Interviewer: A tryptophan stands out on a helix of our target, a type II toxin-antitoxin system RelE/ParE family toxin from an unclassified Erythrobacter.

The target sequence is: MRLVVRPSVRRDLALIWTDTANRWGIDQADAYVAAINARFGGIADFPSSYPEYRSKRAAFRKAASGEHLIFYVVTADRVEVVRVLHNRMDVDEMLG

The starting binder, an 84-residue miniprotein, is: SLAALKAKAKALLKKLKSEVSPKALKNIAKSLGESAKEFIANVKELGESDDPKDPKEAIFLLRMMLSVAEVYIQWGGVDDDDDQ

Structure prediction before any mutation:
């Protein structure tokens, strides 16, 4: 299925990369974001295989990569990645 | 190393020339908060410079930008352009 990435994910990935690089170095940050990107491939191939997550306002699906959760929605013709959030964040607030 | 980063930047520019539509490039620019021209210019400048002013900061910024950009180059962004 076609996958697209919403603009909000840019800041999410930039912050993830920067935090990872500051803690573990640039090579690890590249690898960590590449792993998230590889999970997008799995989502595009099997968009219904990951657990549902219901927020106060909408239903999403979530897929894990490392310590982060990838939140996405499936429309009739594509997958849209909405956010990539740390698993300790208040997801309802961040998605809302 | 700087040489490895230059090679990666050059390879990305080559892919942009051959595989990225104007629509996808516009989505990348929106997502990075930069114009497509500025993003390409920054990557090209680092790939062509042998002696940047502060190579550690340049490498840090460019590696972050390239990692994020590769996601959007591979998948594309949401294609809702409003009139300017």
């Amino acid at each position: 299925m076609r996958l697209v990435v919403r603009p909000s994910v840019r800041r999410d990935l930039a912050l993830i990369w920067t935090d990872t690089a500051n803690r573990w170095g640039i090579d690890q940050a590249d690898a960590y974001v590449a792993a998230i990107n590889a999970r997008f491939g799995g989502i595009a191939d099997f968009p219904s295989s990951y657990p549902e997550y219901r927020s106060k306002r909408a239903a999403f699906r979530k897929a894990a990569s490392g310590e982060h959760l990838i939140f996405y929605v499936v429309t009739a013709d594509r997958v849209e990645v909405v956010r990539v959030l740390h698993n300790r964040m208040d997801v309802d607030e961040m998605l809302g | 190393s700087l040489a490895a980063l230059k090679a990666k930047a050059k390879a990305l520019l080559k892919k942009l020339k051959s595989e990225v539509s104007p629509k996808a490039l516009k989505n990348i620019a929106k997502s990075l908060g930069e114009s497509a021209k500025e993003f390409i210019a920054n990557v090209k400048e680092l790939g062509e410079s042998d002696d940047p002013k502060d190579p550690k900061e340049a490498i840090f910024l460019l590696r972050m930008m390239l990692s994020v950009a590769e996601v959007y180059i591979q998948w594309g962004g949401v294609d809702d352009d409003d009139d300017q």

How do they meet?

Designer: The binder's fourth helix lies across that tryptophan, target W17, and runs toward a strand bearing target L3 and V5. Every structure and outcome here is a computed prediction, untested by experiment.

Interviewer: Each round mutates the best design so far, initially the starting binder. Do L32F, M64L and V78E together improve binding?

Designer: No, predicted binding declines. Binder L32 rests against target R10, whereas F32 finds no lasting contact. L64 keeps the methionine's partners, target A14 and W17. E78 gives up the valine's backbone hydrogen bond with target V5 and its contact with R6, and only grazes target R78. Either position's losses could matter.

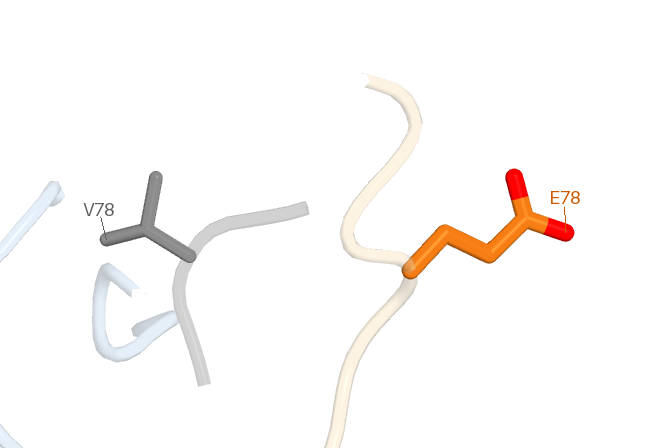
V78E, with the old binder laid onto the new pose, has no target residue close enough to draw; close-ups show old side chains gray, new ones orange and target residues blue. Only one of the repeated predictions is pictured each time, with dashes for its possible hydrogen bonds; the text counts only contacts that most of the models share.

Interviewer: S31A, S67G and Q74F: good idea or bad idea?

Designer: Bad idea; predicted affinity drops sharply. Originally, binder S31 brushes target P7 and R10, S67 sits lightly by W17, D30 and V33, and Q74 hydrogen-bonds to N37. The variant has no reliable placement. Glycine may loosen the helix, and phenylalanine cannot make that hydrogen bond, but the effects are inseparable.

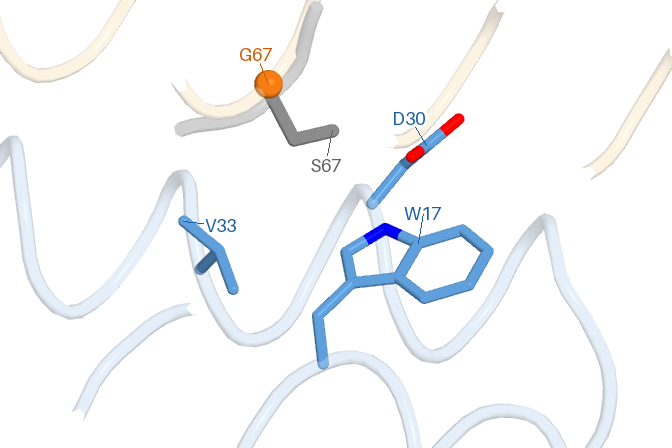
S67G, with the variant laid onto the earlier pose, beside target W17, D30 and V33.

Interviewer: What happens if we go with V71Y?

Designer: Modelled binding gets much weaker. Binder V71 nestles among target L13, N37 and F40, and with tyrosine there the complex becomes uncertain. I infer that the space suits a compact hydrophobic side chain and cannot take a large ring.

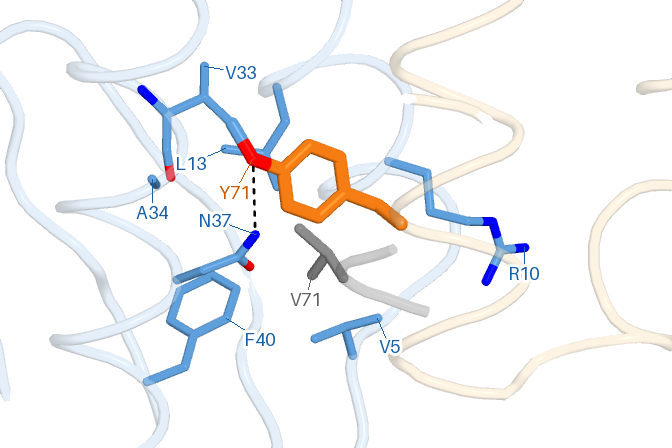
V71Y with target V5, R10, L13, V33, A34, N37 and F40.

Interviewer: Following K8D, S31R and F60L, how does the binder compare with the best design so far?

Designer: It is predicted to bind worse, with no dependable pose. Binder K8 has no regular partner to lose, but F60 covers target W17, T18, A21 and I26, and leucine offers less surface. Arginine at 31 would also bring positive charge near target R10. Both are plausible costs.

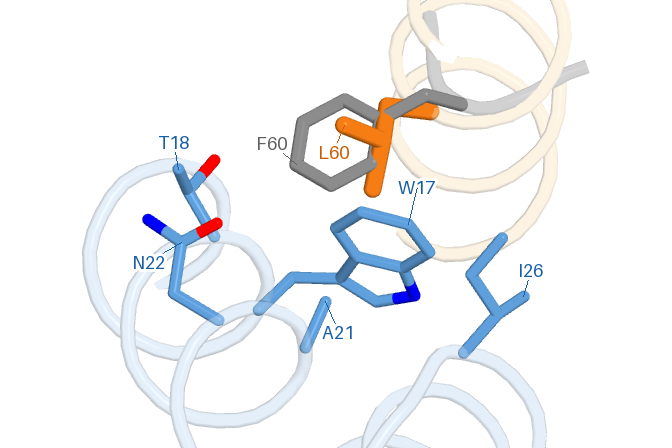
F60L with target W17, T18, A21, N22 and I26.

Interviewer: Is the Q74K variant an improvement?

Designer: No, it's predicted to be on par. The glutamine's hydrogen bond to target N37 gives way to a glancing contact from lysine, so that bond seems dispensable. The starting binder remains our reference.

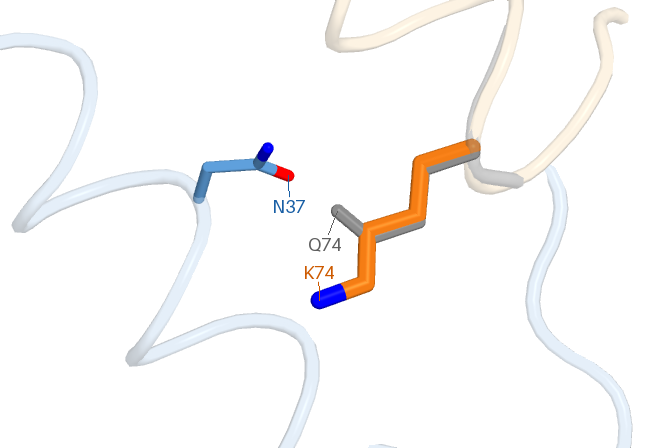
Q74K beside target N37.

Interviewer: Does the version with K8Q, S31L and S67E bind better?

Designer: No, computed binding declines steeply, and no clear pose emerges. Binder position 8 starts without a stable contact, while both serines lie just against the target. Larger replacements may crowd it, and a glutamate at 67 could repel target D30.

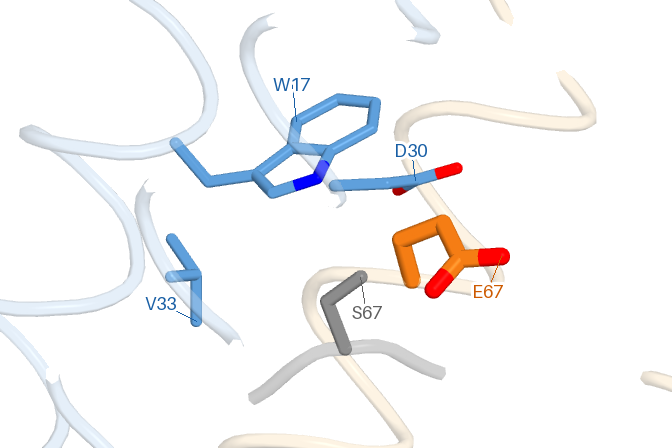
S67E with target W17, D30 and V33.

Interviewer: Good idea or bad idea to try V78L?

Designer: Neither, really. Predicted binding holds steady. The backbone hydrogen bond to target V5 and the contact with R6 go, and leucine leans on target E80 instead. This end of the binder apparently has more than one workable arrangement. We keep the valine.

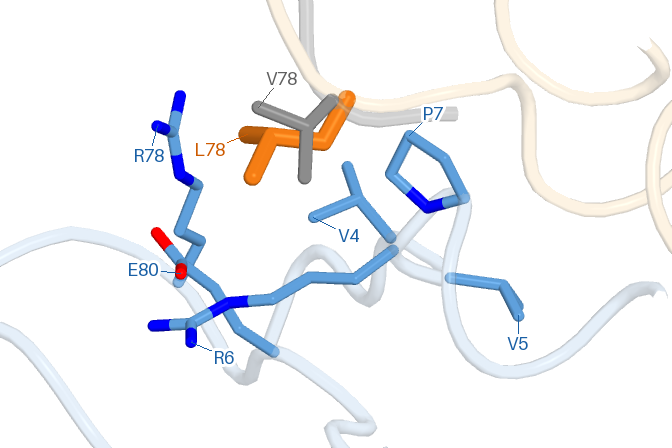
V78L with target V4, V5, R6, P7, R78 and E80.

Interviewer: What do I59D, W75I and G76I do to binding?

Designer: It gets far weaker in the prediction, which cannot settle on a pose. Binder W75 normally spans target L3, V5, F40, G41 and A44 and hydrogen-bonds to N37; isoleucine has neither that breadth nor a side-chain donor. G76 makes a backbone hydrogen bond with target V5, in a loop that may need glycine's flexibility. I59D puts charge where the binder skims target I26. Any of these could contribute.

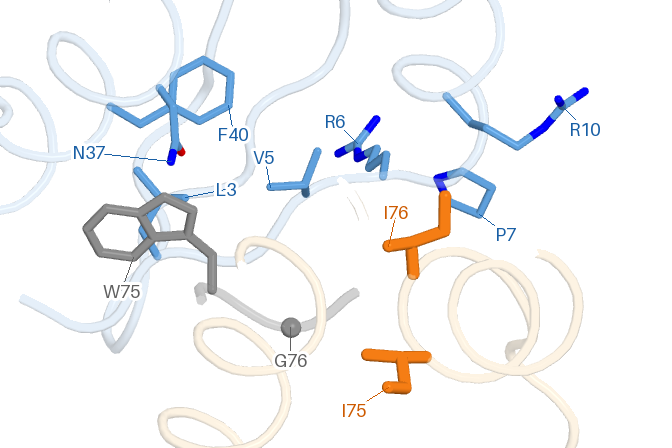
W75I and G76I, with the variant laid onto the earlier pose, beside target L3, V5, R6, P7, R10, N37 and F40.

Interviewer: After K8E, V68I and Q74K, how does it compare?

Designer: It is predicted to bind far better and becomes the best design so far, with all three mutations carried forward. Binder position 8 stays off the interface, and K74 again only grazes target N37. V68 touches target R10, L13 and A14, while I68 here engages L13 and A14. Its extra carbon may fill that hydrophobic spot more snugly. Q74K alone is neutral, but nothing isolates the other two, so the credit stays shared.

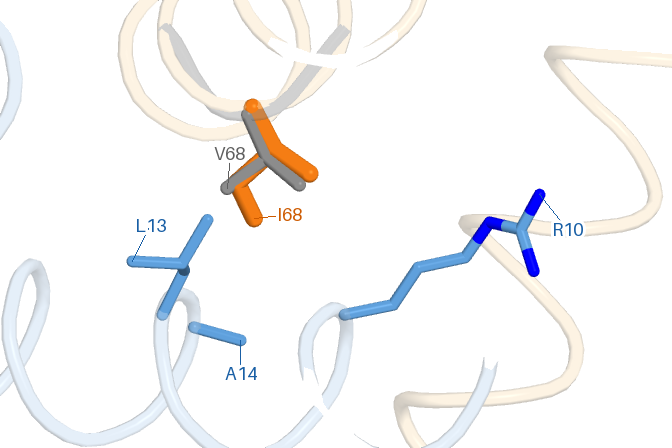
V68I with target R10, L13 and A14.

Interviewer: Is E34I an improvement on that?

Designer: Yes, a predicted improvement, and we carry it forward. Neither residue at this binder loop position holds a contact with the target, so the effect looks indirect. Binder S31 now meets target P7 and hydrogen-bonds to R10, and L32 settles against R11. Meanwhile, binder Y72 loses its contact with target V5 and its hydrogen bonds to the backbone of R6 and R10. The loop may be reseating the neighboring helix.

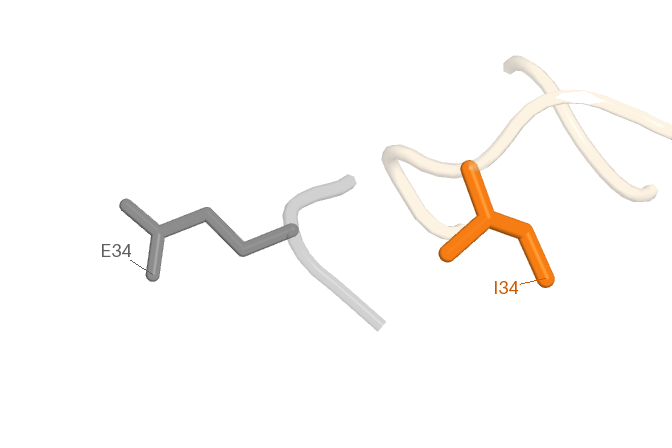
E34I, with the old binder laid onto the new pose and no target residue close enough to draw.

Interviewer: Does I68E improve binding over this design?

Designer: No, predicted binding falls a long way, and the pose becomes unreliable. In the best design so far, binder I68 lies against target R10, L13 and A14. Glutamate might seem a match for the arginine, but burying a charge against leucine and alanine probably costs more than it gains.

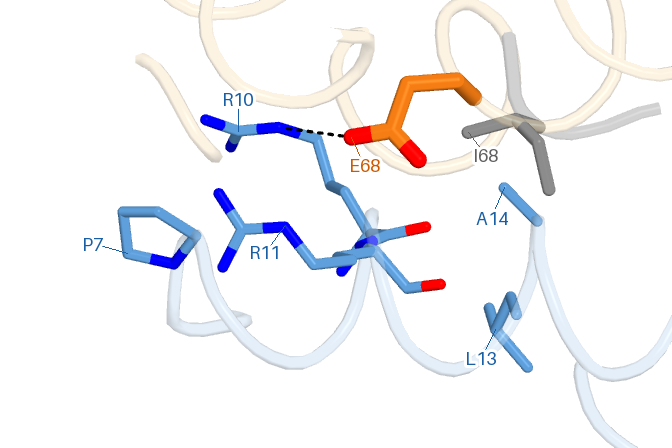
I68E with target P7, R10, R11, L13 and A14.

Interviewer: N27L, F60L and E70S: good or bad for binding?

Designer: Bad; expected affinity drops heavily. Binder L60 keeps target W17 and I26 but no longer reaches T18 and A21. Position 27 loses its faint contact with target R10, and position 70 still just brushes N37. Elsewhere, binder S31 leaves target P7, L32 leaves R11, and binder D79 loses its salt bridge with R10. Both rounds containing F60L fare worse, suggesting the ring matters, though neither tests it alone.

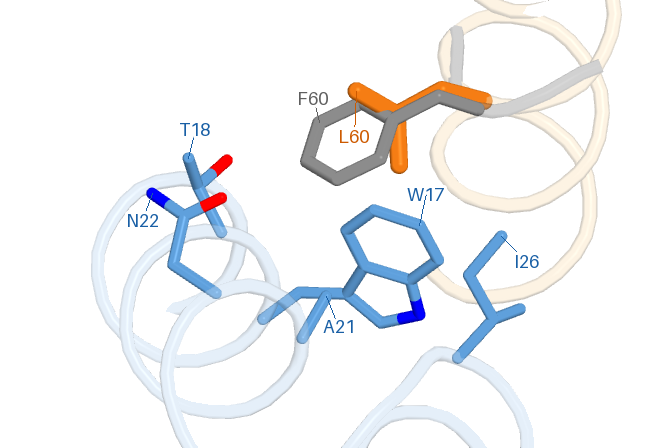
F60L with target W17, T18, A21, N22 and I26.

Interviewer: What happens with S31E, V71I and V78D?

Designer: Predicted binding gets much weaker. Binder E31 still touches target R10 but loses the serine's hydrogen bond and its contact with P7. I71 keeps the valine's partners, while D78 gives up light contacts with target V4, V5 and R10. Binder L32 leaves target R11, and the salt bridges from binder D79 to target R10 and from binder D81 to target R78 disappear. Binder Y72 regains its earlier contacts, evidently without compensating.

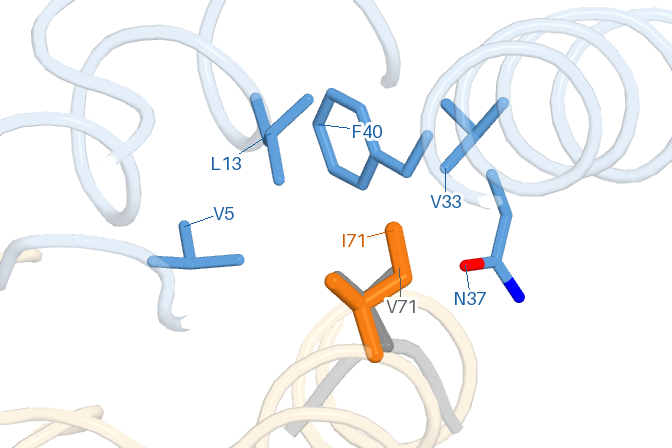
V71I with target V5, L13, V33, N37 and F40.

Interviewer: Following L32Q, F60S and R63E, where does the binder stand?

Designer: It binds far worse in the prediction. Binder R63 lies along target W17 and I26 and forms salt bridges with D27 and D30. Glutamate keeps the packing but puts negative charge beside D30. S60 scarcely reaches W17 and I26, and Q32 trades target R11 for a slight touch of A14. Binder Y72 again recovers its contacts, but S31 loses its P7 contact and R10 hydrogen bond, and D79 its salt bridge. Repulsion and lost hydrophobic cover probably both count.

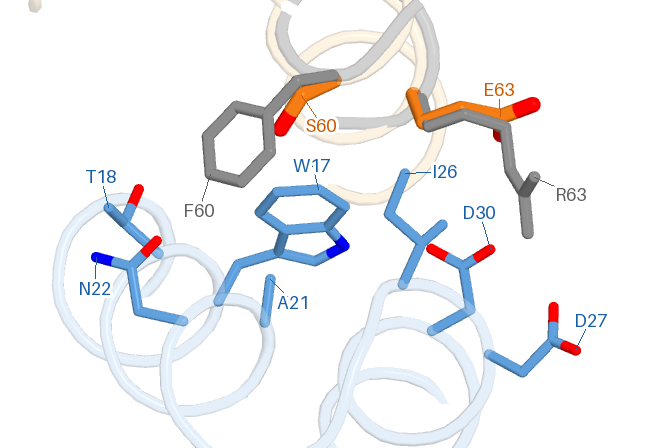
R63E and F60S with target W17, T18, A21, N22, I26, D27 and D30.

Interviewer: Is S31L by itself an improvement?

Designer: No, it's a large predicted step backward. Leucine stays against target R10 but cannot make the serine's hydrogen bond, and the P7 contact goes. So do binder L32's contact with target R11 and binder D79's salt bridge with R10. A small polar side chain seems to suit this spot, consistent with the poorer results whenever S31 is replaced.

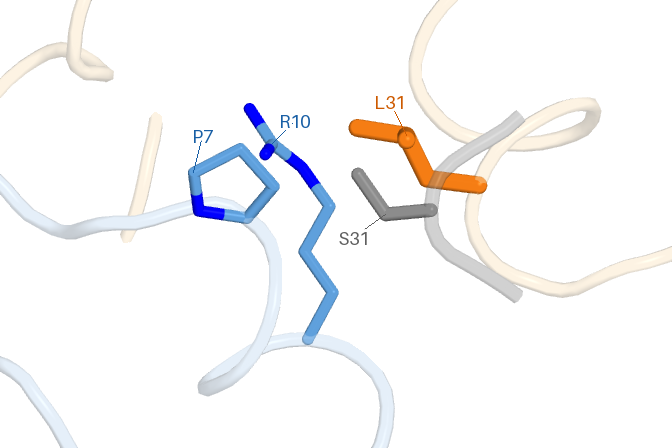
S31L with target P7 and R10.

Interviewer: Does the R63V version bind better?

Designer: No, predicted binding declines sharply, leaving no trustworthy pose. Valine lacks both the reach to lie along target W17 and I26 and the charge to pair with D27 and D30. Together with the R63E round, this suggests that a long, positive side chain belongs here.

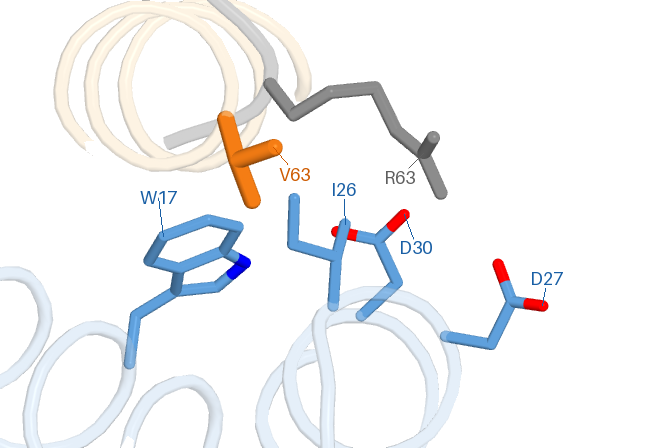
R63V, with the variant laid onto the earlier pose, beside target W17, I26, D27 and D30.

Interviewer: Which design comes out best overall?

Designer: The one carrying K8E, E34I, V68I and Q74K. It is predicted to bind far better than the start, with a confidently modelled interface.

Its sequence is: SLAALKAEAKALLKKLKSEVSPKALKNIAKSLGISAKEFIANVKELGESDDPKDPKEAIFLLRMMLSIAEVYIKWGGVDDDDDQ

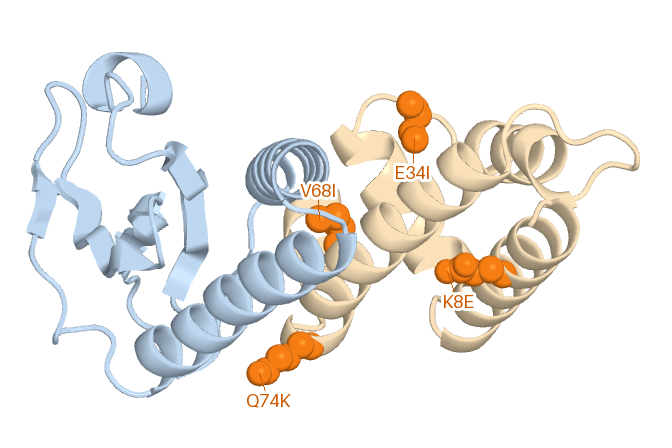
The whole final complex, with the target pale blue, the binder pale orange and side chains that differ from the start as orange spheres.

Interviewer: So what does this target want from a binder?

Designer: The predictions favor a hydrophobic face along the binder's fourth helix. Binder F60 and M64 cover target W17, compact branched residues at 68 and 71 flank target L13, and the broad ring of W75 spans target L3, F40 and A44. The support for F60, M64 and W75 comes from contacts and combined mutations only.

Around that face, they favor a long positive R63 for target D27 and D30, and a small hydrogen-bonding S31 for target R10. Binder L32 rests against target R11 and Y72 against R10, while the acidic D79 and D81 pair with target R10 and R78. Isoleucine at binder position 34 helps, apparently indirectly, and positions 74 and 78 allow some variation.

They disfavor a large ring at binder position 71, a negative charge at 68, bulk at 31 and loss of the arginine at 63, and probably also smaller replacements for the rings at 60 and 75.